# Nanobody variants against the twitching motility protein PilT

The target is twitching motility protein PilT from Eubacteriales: MVGIICGQKGKGKTKFLLEQANEAAEKSNGSVVYLDKSSKHMFELNNKIRLINMKEYPIDSYDGVVGFISGLLSGNHDIDNVFFDNFLKVAGVEDDTSKISDFISVLDKVGGSDVKFTVCICLDKSELPDDVLDKITVAC

The starting nanobody, numbered sequentially along its chain, is: QLQLVESGGGLVQAGGSMRLSCAASRNIVYLIMGWHRQAPGKQRELVAKIHGELTGMADSVKGRFTISRDNTKNTVYLQMNSLKVEDTAVYYCAAEDNLSGGDYWGQGTQVTVSS

Folding the sequences together gives this model.
Amino acid sequence: MVGIICGQKGKGKTKFLLEQANEAAEKSNGSVVYLDKSSKHMFELNNKIRLINMKEYPIDSYDGVVGFISGLLSGNHDIDNVFFDNFLKVAGVEDDTSKISDFISVLDKVGGSDVKFTVCICLDKSELPDDVLDKITVAC
Amino acid sequence: QLQLVESGGGLVQAGGSMRLSCAASRNIVYLIMGWHRQAPGKQRELVAKIHGELTGMADSVKGRFTISRDNTKNTVYLQMNSLKVEDTAVYYCAAEDNLSGGDYWGQGTQVTVSS
């Protein structure tokens, strides 16, 4: 299951993502993961949240990111929420918006019914592919 | 699998300084390291975190405390200056291994600030 928080840079997406991540950590009996390109939010996140700085790993391809997420989930079946900040950069899809649709579909397949993904996309709603619009939960 | 040992606590007068150390049993380069404290009758609270070059501090200690690390010694430090009686607590070193999901805690070191 995948939810999208969208909006252009500086429109408050990360604030909503942090709030939802901290709420999930308070309510969840499982593990919560927060994927980002840096650790700058480490103090704002509940210490139960597994903050992962993707830039620390030699992942430089779309397939590499998919493999990382699949390995993370297969290694810990208690993960029930994954929060995905800086999606375009972390997923390596900045240069091709058609890959946004594909990657959202992959996340939905990999997570199935057990893992909820919440994805922060630095694009206005009008810039998103039509086939992901029904997954938008917050438009900034 | 990861052991954390705090040292450097003790008794100090208000306005004084103290440095806490946390020695880790293995490499800490990729870990989020932090200090928490628990005063009598209160819940444990986050004091400081460090990950790479990024640091964060609680508002109550900002400007007075500094967190740092020495990767060659696998050690994290908490420099505490301008100590107040309210800083009296057991201070715990913590480590987060975000890939394995492991959270690790030291046994704590007592800091007592006398007026």
């Amino acid at each position: 299951m995948v939810g999208i928080i969208c909006g252009q840079k500086g429109k408050g997406k990360t604030k909503f993502l942090l709030e939802q991540a901290n709420e999930a950590a308070e309510k969840s009996n499982g593990s919560v993961v927060y994927l980002d390109k840096s650790s700058k939010h480490m103090f704002e996140l509940n210490n139960k949240i597994r903050l992962i700085n993707m830039k620390e790993y030699p992942i430089d391809s779309y397939d590499g990111v998919v493999g990382f997420i699949s390995g993370l989930l297969s290694g810990n079946h208690d993960i029930d929420n994954v929060f995905f900040d800086n999606f375009l950069k972390v997923a390596g899809v900045e240069d091709d918006t058609s890959k946004i649709s594909d990657f959202i579909s992959v996340l939905d397949k990999v997570g199935g019914s057990d893992v909820k993904f919440t994805v922060c996309i630095c694009l206005d709603k009008s810039e998103l592919p039509d086939d992901v619009l029904d997954k938008i939960t917050v438009a900034c | 699998q990861l052991q954390l040992v705090e040292s450097g606590g003790g008794l100090v007068q208000a306005g004084g300084s103290m440095r806490l150390s946390c020695a880790a049993s293995r490499n800490i380069v990729y870990l989020i390291m932090g200090w928490h404290r628990q005063a009598p009758g209160k819940q444990r609270e986050l004091v400081a975190k460090i990950h790479g070059e990024l640091t964060g501090m609680a508002d109550s200690v900002k400007g007075r405390f500094t967190i740092s690390r020495d990767n060659t010694k696998n050690t994290v430090y908490l420099q505490m200056n301008s100590l107040k009686v309210e800083d009296t607590a057991v201070y715990y070193c913590a480590a987060e291994d975000n890939l394995s999901g492991g959270d690790y805690w030291g046994q704590g070191t007592q800091v007592t600030v006398s007026s």

All structures and binding outcomes here are computed predictions, and none comes from an assay.

## Gly101 to Ser

With Gly101 changed to Ser, the nanobody is predicted to bind worse. Gly101, in CDR3, only grazes the target's Arg50, yet the serine variant cannot be placed on PilT with confidence. The loop may need glycine's backbone freedom here. The starting design remains the current lead.

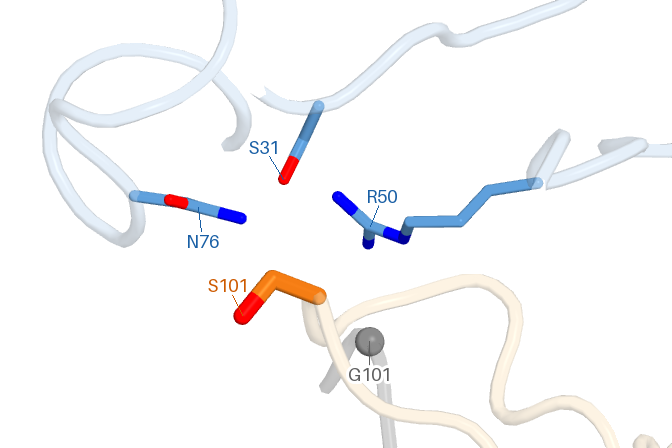
Gly101 to Ser, with the old residue in gray, the new side chain in orange and target residues Ser31, Arg50 and Asn76 in blue. Only one of the repeated predictions is pictured each time, with dashes for its possible hydrogen bonds; only those that persist from model to model count as bonds in the text.

## Ile32 to Glu and Gly101 to Asn

Predicted affinity falls when Ile32 to Glu is paired with Gly101 to Asn. In the current lead, Ile32 of CDR1 rests against the target's Leu51, whereas this variant has no reliable binding mode. A carboxylate would suit that hydrophobic neighbor poorly, but losing the glycine could also be responsible.

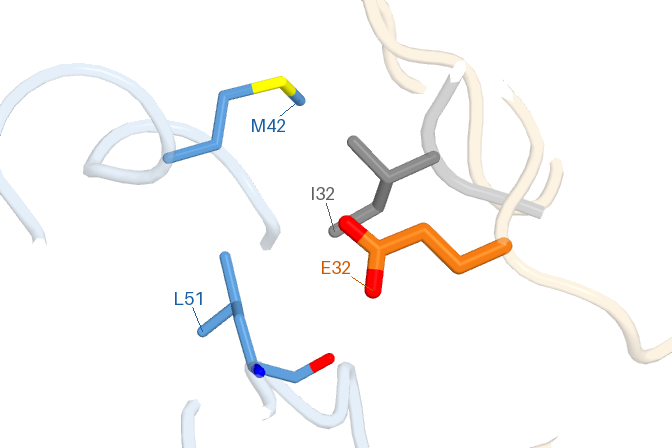
Ile32 to Glu, with target residues Met42 and Leu51.

## Glu96 to Ser and Ser100 to Glu

Changing Glu96 to Ser and Ser100 to Glu is expected to loosen binding. Both original CDR3 residues make only glancing contact, Glu96 with the target's Asn47 and Ile49, and Ser100 with its Arg50. The variant's placement is uncertain, so the contacts do not explain the loss.

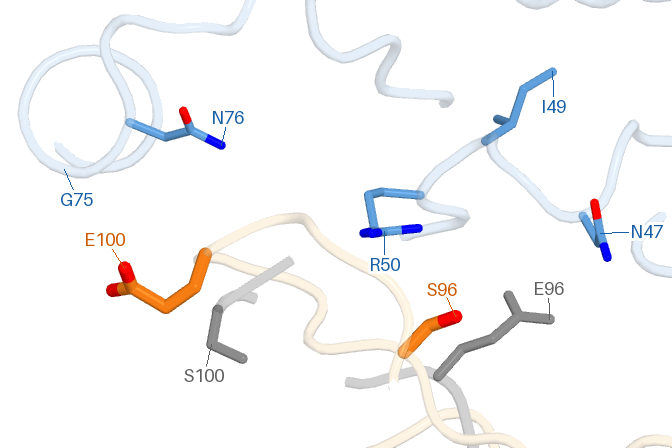
Ser100 to Glu and Glu96 to Ser, with target residues Asn47, Ile49, Arg50 and Asn76.

## Leu54 to Ile and Asn98 to Val

With Leu54 to Ile and Asn98 to Val in place, modelled binding is worse. Leu54 of CDR2 normally lies against the target's Ser39 and Lys40, while Asn98 of CDR3 hydrogen-bonds to the backbone of the target's Leu51. No convincing complex emerges for the variant. Valine's side chain cannot hydrogen-bond, which is a plausible cause, though the two changes are not separated.

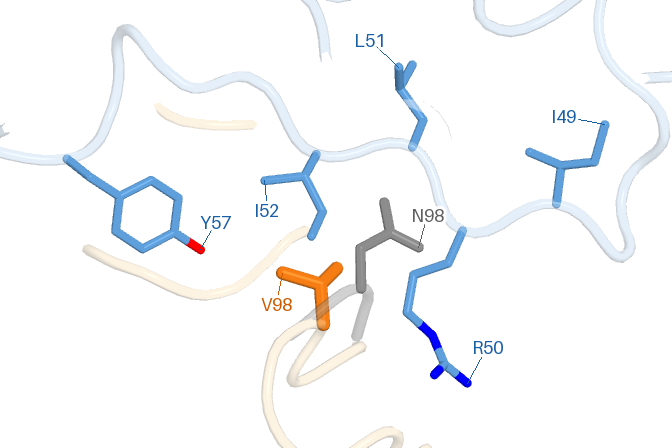
Asn98 to Val, with target residues Arg50, Leu51 and Ile52.

## Asn98 to Tyr and Leu99 to Met

Computed affinity is reduced for Asn98 to Tyr with Leu99 to Met. Alongside the bond made by Asn98, the current lead uses Leu99 to cover the target's Tyr57 and Phe68 and to make a backbone hydrogen bond to its Arg50. With both replaced, the nanobody has no well-defined position, perhaps because this stretch of CDR3 needs a close fit.

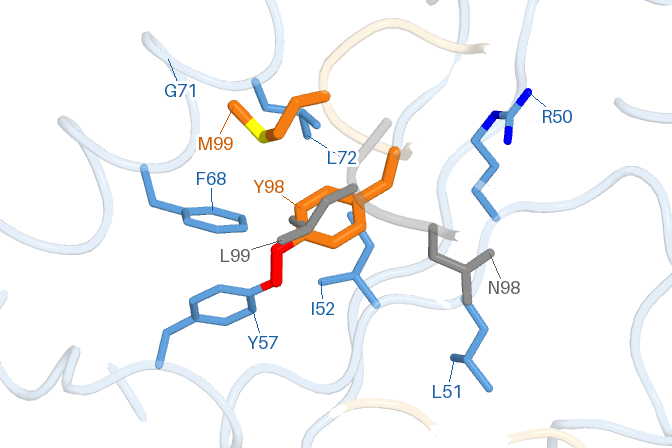
Asn98 to Tyr and Leu99 to Met, with target residues Arg50, Leu51, Tyr57 and Phe68.

## Glu96 to Gln

Changing Glu96 to Gln is predicted to tighten binding. Where the glutamate merely brushes the target's Asn47 and Ile49, the glutamine hydrogen-bonds to the Asn47 backbone. The amide has the same reach but is neutral and can donate a hydrogen bond, which probably suits this loop better. This variant becomes the current lead.

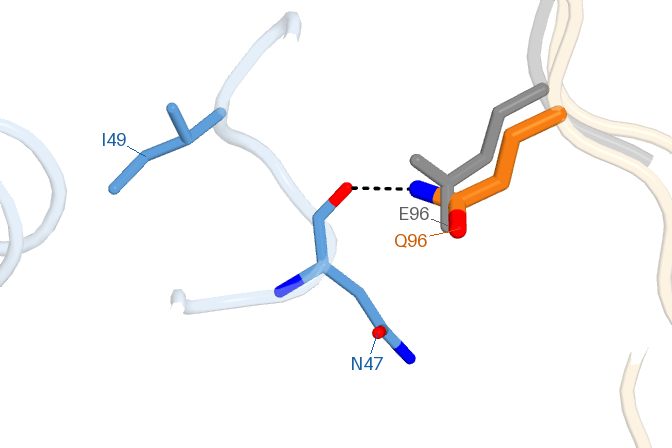
Glu96 to Gln, with target residues Asn47 and Ile49.

## Gly101 to Pro

With Gly101 changed to Pro, the nanobody is expected to bind worse than the current lead. Proline skims the target's Arg50 and Asn76, and the nanobody's Ser100 gains a backbone hydrogen bond to Arg50, but its Asn98 loses the bond to the target's Leu51. The rigid ring seems to shift the loop unfavorably, and Gly101 stays.

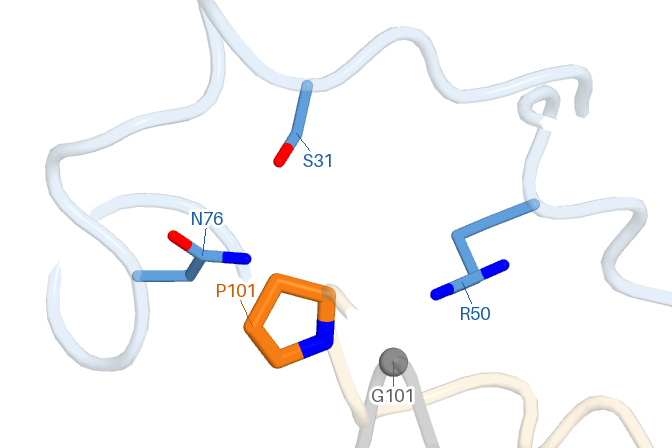
Gly101 to Pro, with target residues Ser31, Arg50 and Asn76.

## Gly56 to Arg and Leu99 to Ile

Predicted affinity drops steeply for Gly56 to Arg with Leu99 to Ile. Gly56 of CDR2 sits just within reach of the target's Met42 and Phe43, and Leu99 lies against its Tyr57 and Phe68. The variant yields no dependable arrangement. Arginine may crowd the target's helix, or isoleucine's different branching may fit the aromatic patch poorly.

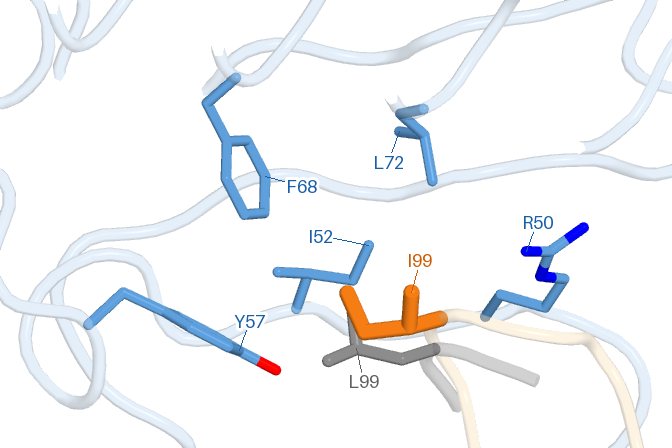
Leu99 to Ile, with target residues Ile52, Tyr57, Phe68 and Leu72.

## Ser100 to Val and Gly102 to Lys

Changing Ser100 to Val and Gly102 to Lys gives much tighter modelled binding. The new side chains do little directly: Val100 grazes the target's Asn76, and Lys102 brushes its Arg50, where the glycine had no steady partner. Their neighbors gain more, as Asn98 now hydrogen-bonds to Arg50 and Asp103 forms a salt bridge with it. The pair probably organizes CDR3 around that arginine, though neither change can be credited alone. Both join the current lead.

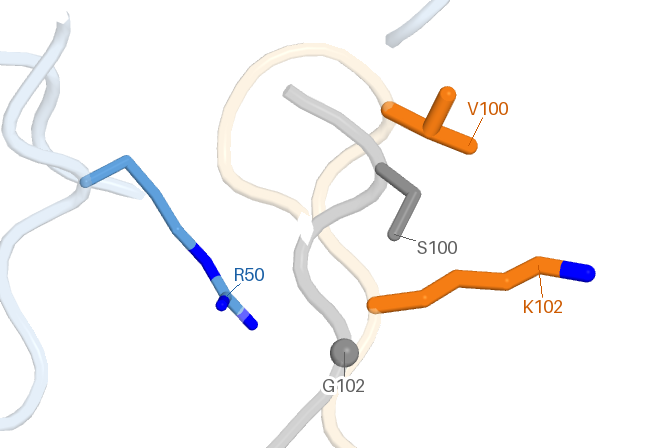
Ser100 to Val and Gly102 to Lys, with target residue Arg50.

## Thr55 to Tyr and Lys102 to Tyr

With Thr55 to Tyr and Lys102 to Tyr in place, predicted binding is far worse. Tyr55 in CDR2 meets the target's Met42 as lightly as threonine does, while Tyr102 gives up the lysine's slight contact with the target's Arg50. The nanobody's His51 also comes away from Met42. Either loop could be at fault, and neither change is kept.

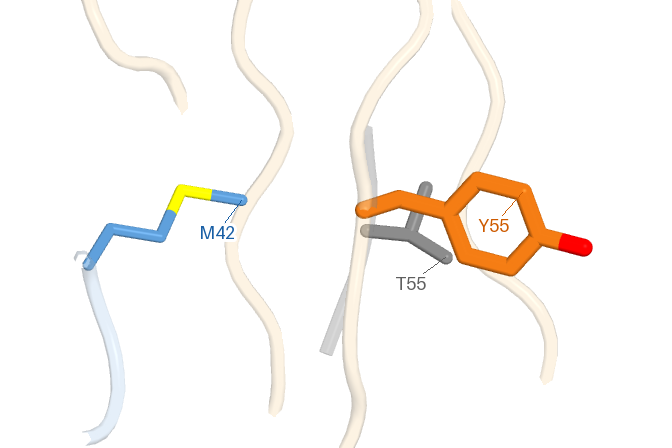
Thr55 to Tyr, with target residue Met42.

## Tyr30 to Lys and Asn98 to Trp

Computed affinity is severely compromised for Tyr30 to Lys with Asn98 to Trp. In CDR1, Lys30 only skims the target's Glu56, against which the tyrosine rests. Trp98 reaches the target's Ile52, Tyr57, Phe68 and Leu72 and hydrogen-bonds to Tyr57. However, the asparagine's hydrogen bonds vanish, Leu99 leaves the aromatic patch, and Asp103 loses its salt bridge. Tryptophan appears to take over a surface the nanobody already covers, at the expense of the polar network.

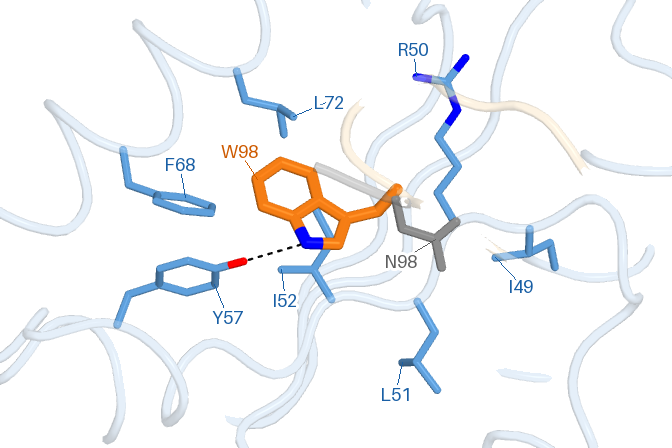
Asn98 to Trp, with target residues Arg50, Ile52, Tyr57, Phe68 and Leu72.

## Tyr30 to Phe and Asp103 to Ala

Changing Tyr30 to Phe and Asp103 to Ala is expected to loosen binding greatly. Phe30 keeps the contact with the target's Glu56, but Ala103 cannot pair with its Arg50. The existing hydrogen bonds from the nanobody's Asn98 and Gly101 to that arginine give way to backbone bonds from Asn98 and Leu99. The missing salt bridge is the likelier cause, although it is not isolated here.

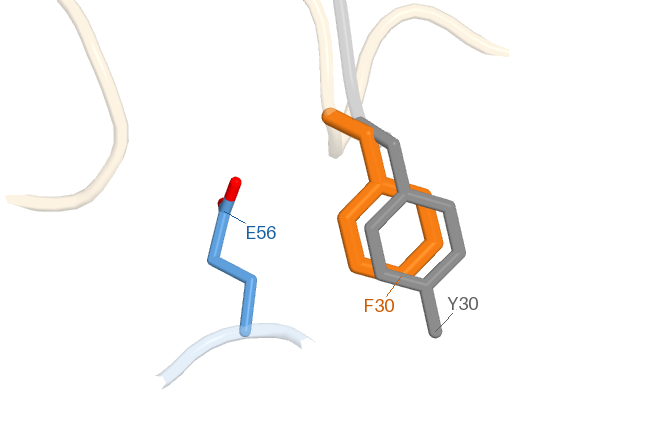
Tyr30 to Phe, with target residue Glu56.

## Tyr30 to Gly and Leu54 to Tyr

With Tyr30 to Gly and Leu54 to Tyr in place, the nanobody is predicted to bind better. Gly30 surrenders most of the contact with the target's Glu56, while Tyr54 covers the target's Ser38 as well as Ser39 and Lys40. A broad ring with a hydroxyl may suit this polar loop better than leucine, though the glycine could contribute too. Both changes enter the current lead.

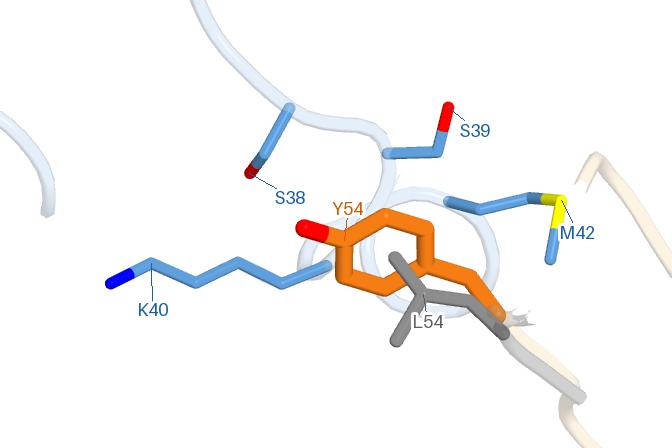
Leu54 to Tyr, with target residues Ser38, Ser39, Lys40 and Met42.

## Asn98 to Glu

Modelled affinity falls sharply for Asn98 to Glu. An acid beside the target's Arg50 looks attractive, but Glu98 bonds to it only through its own backbone and no longer hydrogen-bonds to the target's Leu51. The nanobody's Leu99 gains a backbone bond to Arg50, while the Gly101 bond and the Asp103 salt bridge disappear. Asparagine's short, neutral amide seems to hold this network together, and it stays.

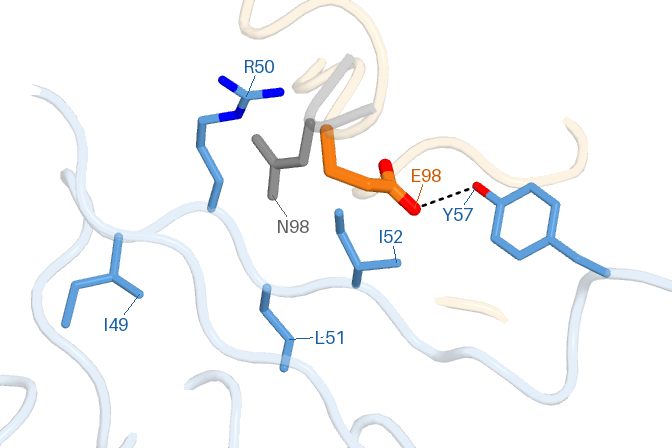
Asn98 to Glu, with target residues Arg50, Leu51 and Ile52.

## Lys102 to Trp

Changing Lys102 to Trp gives much looser predicted binding. Either side chain only grazes the target's Arg50, but with tryptophan the nanobody's Asn98 loses its hydrogen bond to that arginine. Position 102 may therefore act through loop shape or charge more than through direct contact. The current lead keeps its lysine.

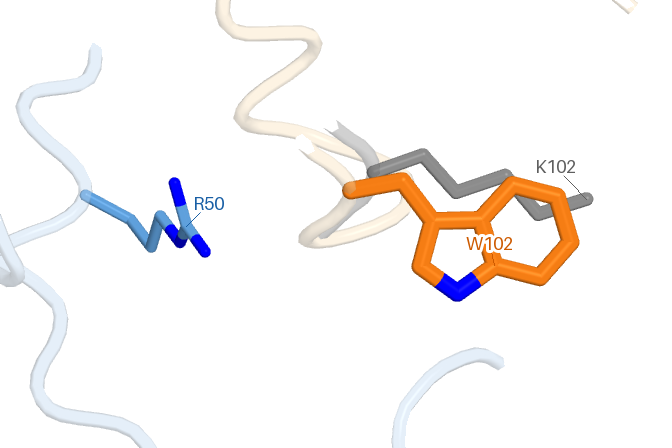
Lys102 to Trp, with target residue Arg50.

## Thr55 to Ile

With Thr55 changed to Ile, the nanobody is expected to bind about as well as the current lead. Both side chains make marginal contact with the target's Met42, suggesting that the hydroxyl matters little and a similarly branched residue is tolerated. Threonine is retained.

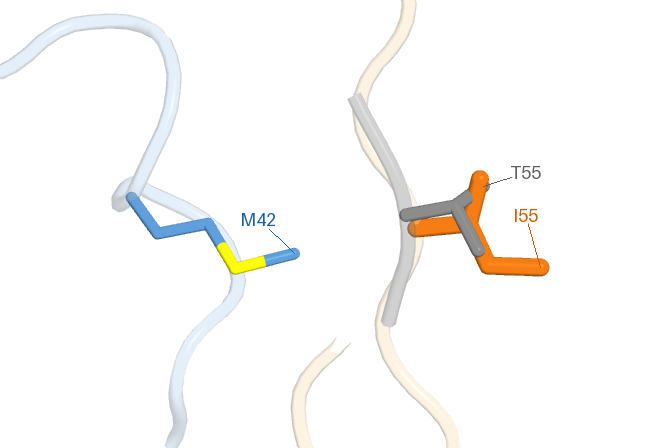
Thr55 to Ile, with target residue Met42.

## Gly56 to Ile and Asn98 to Tyr

Predicted affinity is much lower for Gly56 to Ile with Asn98 to Tyr. The variant adds bulk near the target's Met42 and Phe43 and removes the amide that engages its Arg50 and Leu51. Either could be harmful, but the modelled complex is too uncertain to show what replaces those contacts.

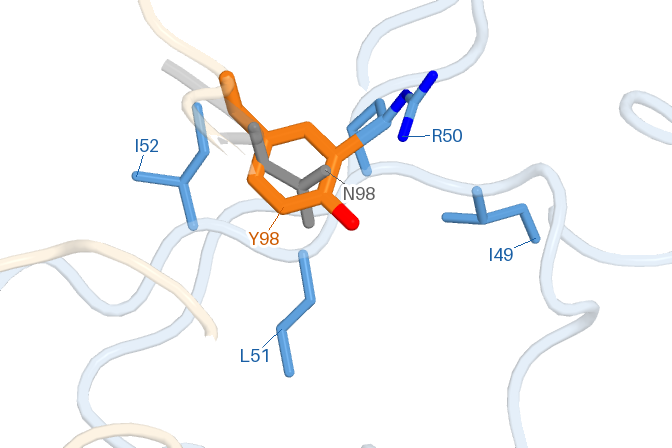
Asn98 to Tyr, with target residues Ile49, Arg50, Leu51 and Ile52.

## Thr55 to Leu and Gly101 to Gln

Changing Thr55 to Leu and Gly101 to Gln loosens computed binding. Leu55 still only brushes the target's Met42. Gln101 keeps the backbone bond to the target's Arg50, adds hydrogen bonds to its Ser31 and Asn76, and lies against Arg50, Asn76 and Ile79. These richer contacts do not explain the decline, though a conformational cost of replacing glycine would fit the other variants at 101. Neither change is kept.

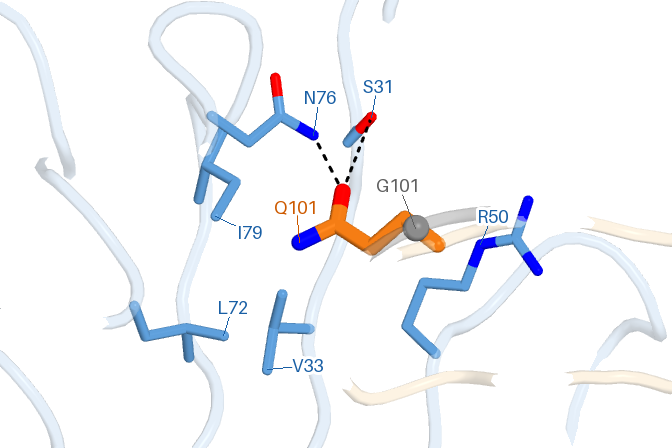
Gly101 to Gln, with target residues Ser31, Arg50, Asn76 and Ile79.

## Tyr30 to Gly, Leu54 to Tyr, Glu96 to Gln, Ser100 to Val and Gly102 to Lys together

The best design overall carries these changes and is predicted to bind far better than the starting nanobody, with a confidently modelled interface.

Its sequence is: QLQLVESGGGLVQAGGSMRLSCAASRNIVGLIMGWHRQAPGKQRELVAKIHGEYTGMADSVKGRFTISRDNTKNTVYLQMNSLKVEDTAVYYCAAQDNLVGKDYWGQGTQVTVSS

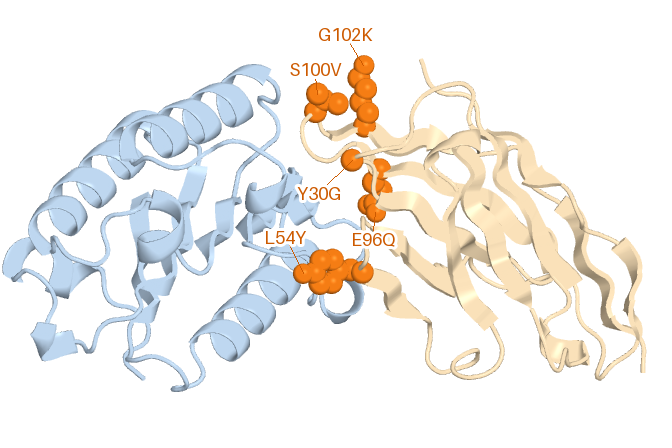
The whole final complex, with PilT in pale blue, the nanobody in pale orange and the side chains that differ from the start as orange spheres.

## What PilT wants from a binder

The predictions favor a CDR3 arranged around the target's Arg50 and Leu51 strand. That means a short amide at 98 to bond to both, an acid at 103 for the salt bridge, and glycine at 101, whose backbone also engages the arginine. Leucine at 99 covers the target's Tyr57 and Phe68, and a neutral amide at 96 reaches its Asn47 backbone. Val100 and Lys102 are favored as a pair, apparently in support of the loop.

Elsewhere, the nanobody's framework Leu46 meets the target's Phe43. In CDR2, Lys49 lies against the target's Met42 and Phe43 and bonds to its Asn47, His51 bonds to its Ser39 and Glu56, and Tyr54, favored together with Gly30, covers its loop from Ser38 to Lys40.

The predictions argue against an acid at 98, an aromatic residue at 102 and replacing Gly101. Less certainly, because the changes come in pairs, they also disfavor bulk at 56 or 98 and losing Leu99 or Asp103. Above all, they favor preserving the network around the target's Arg50 over adding contacts at its expense.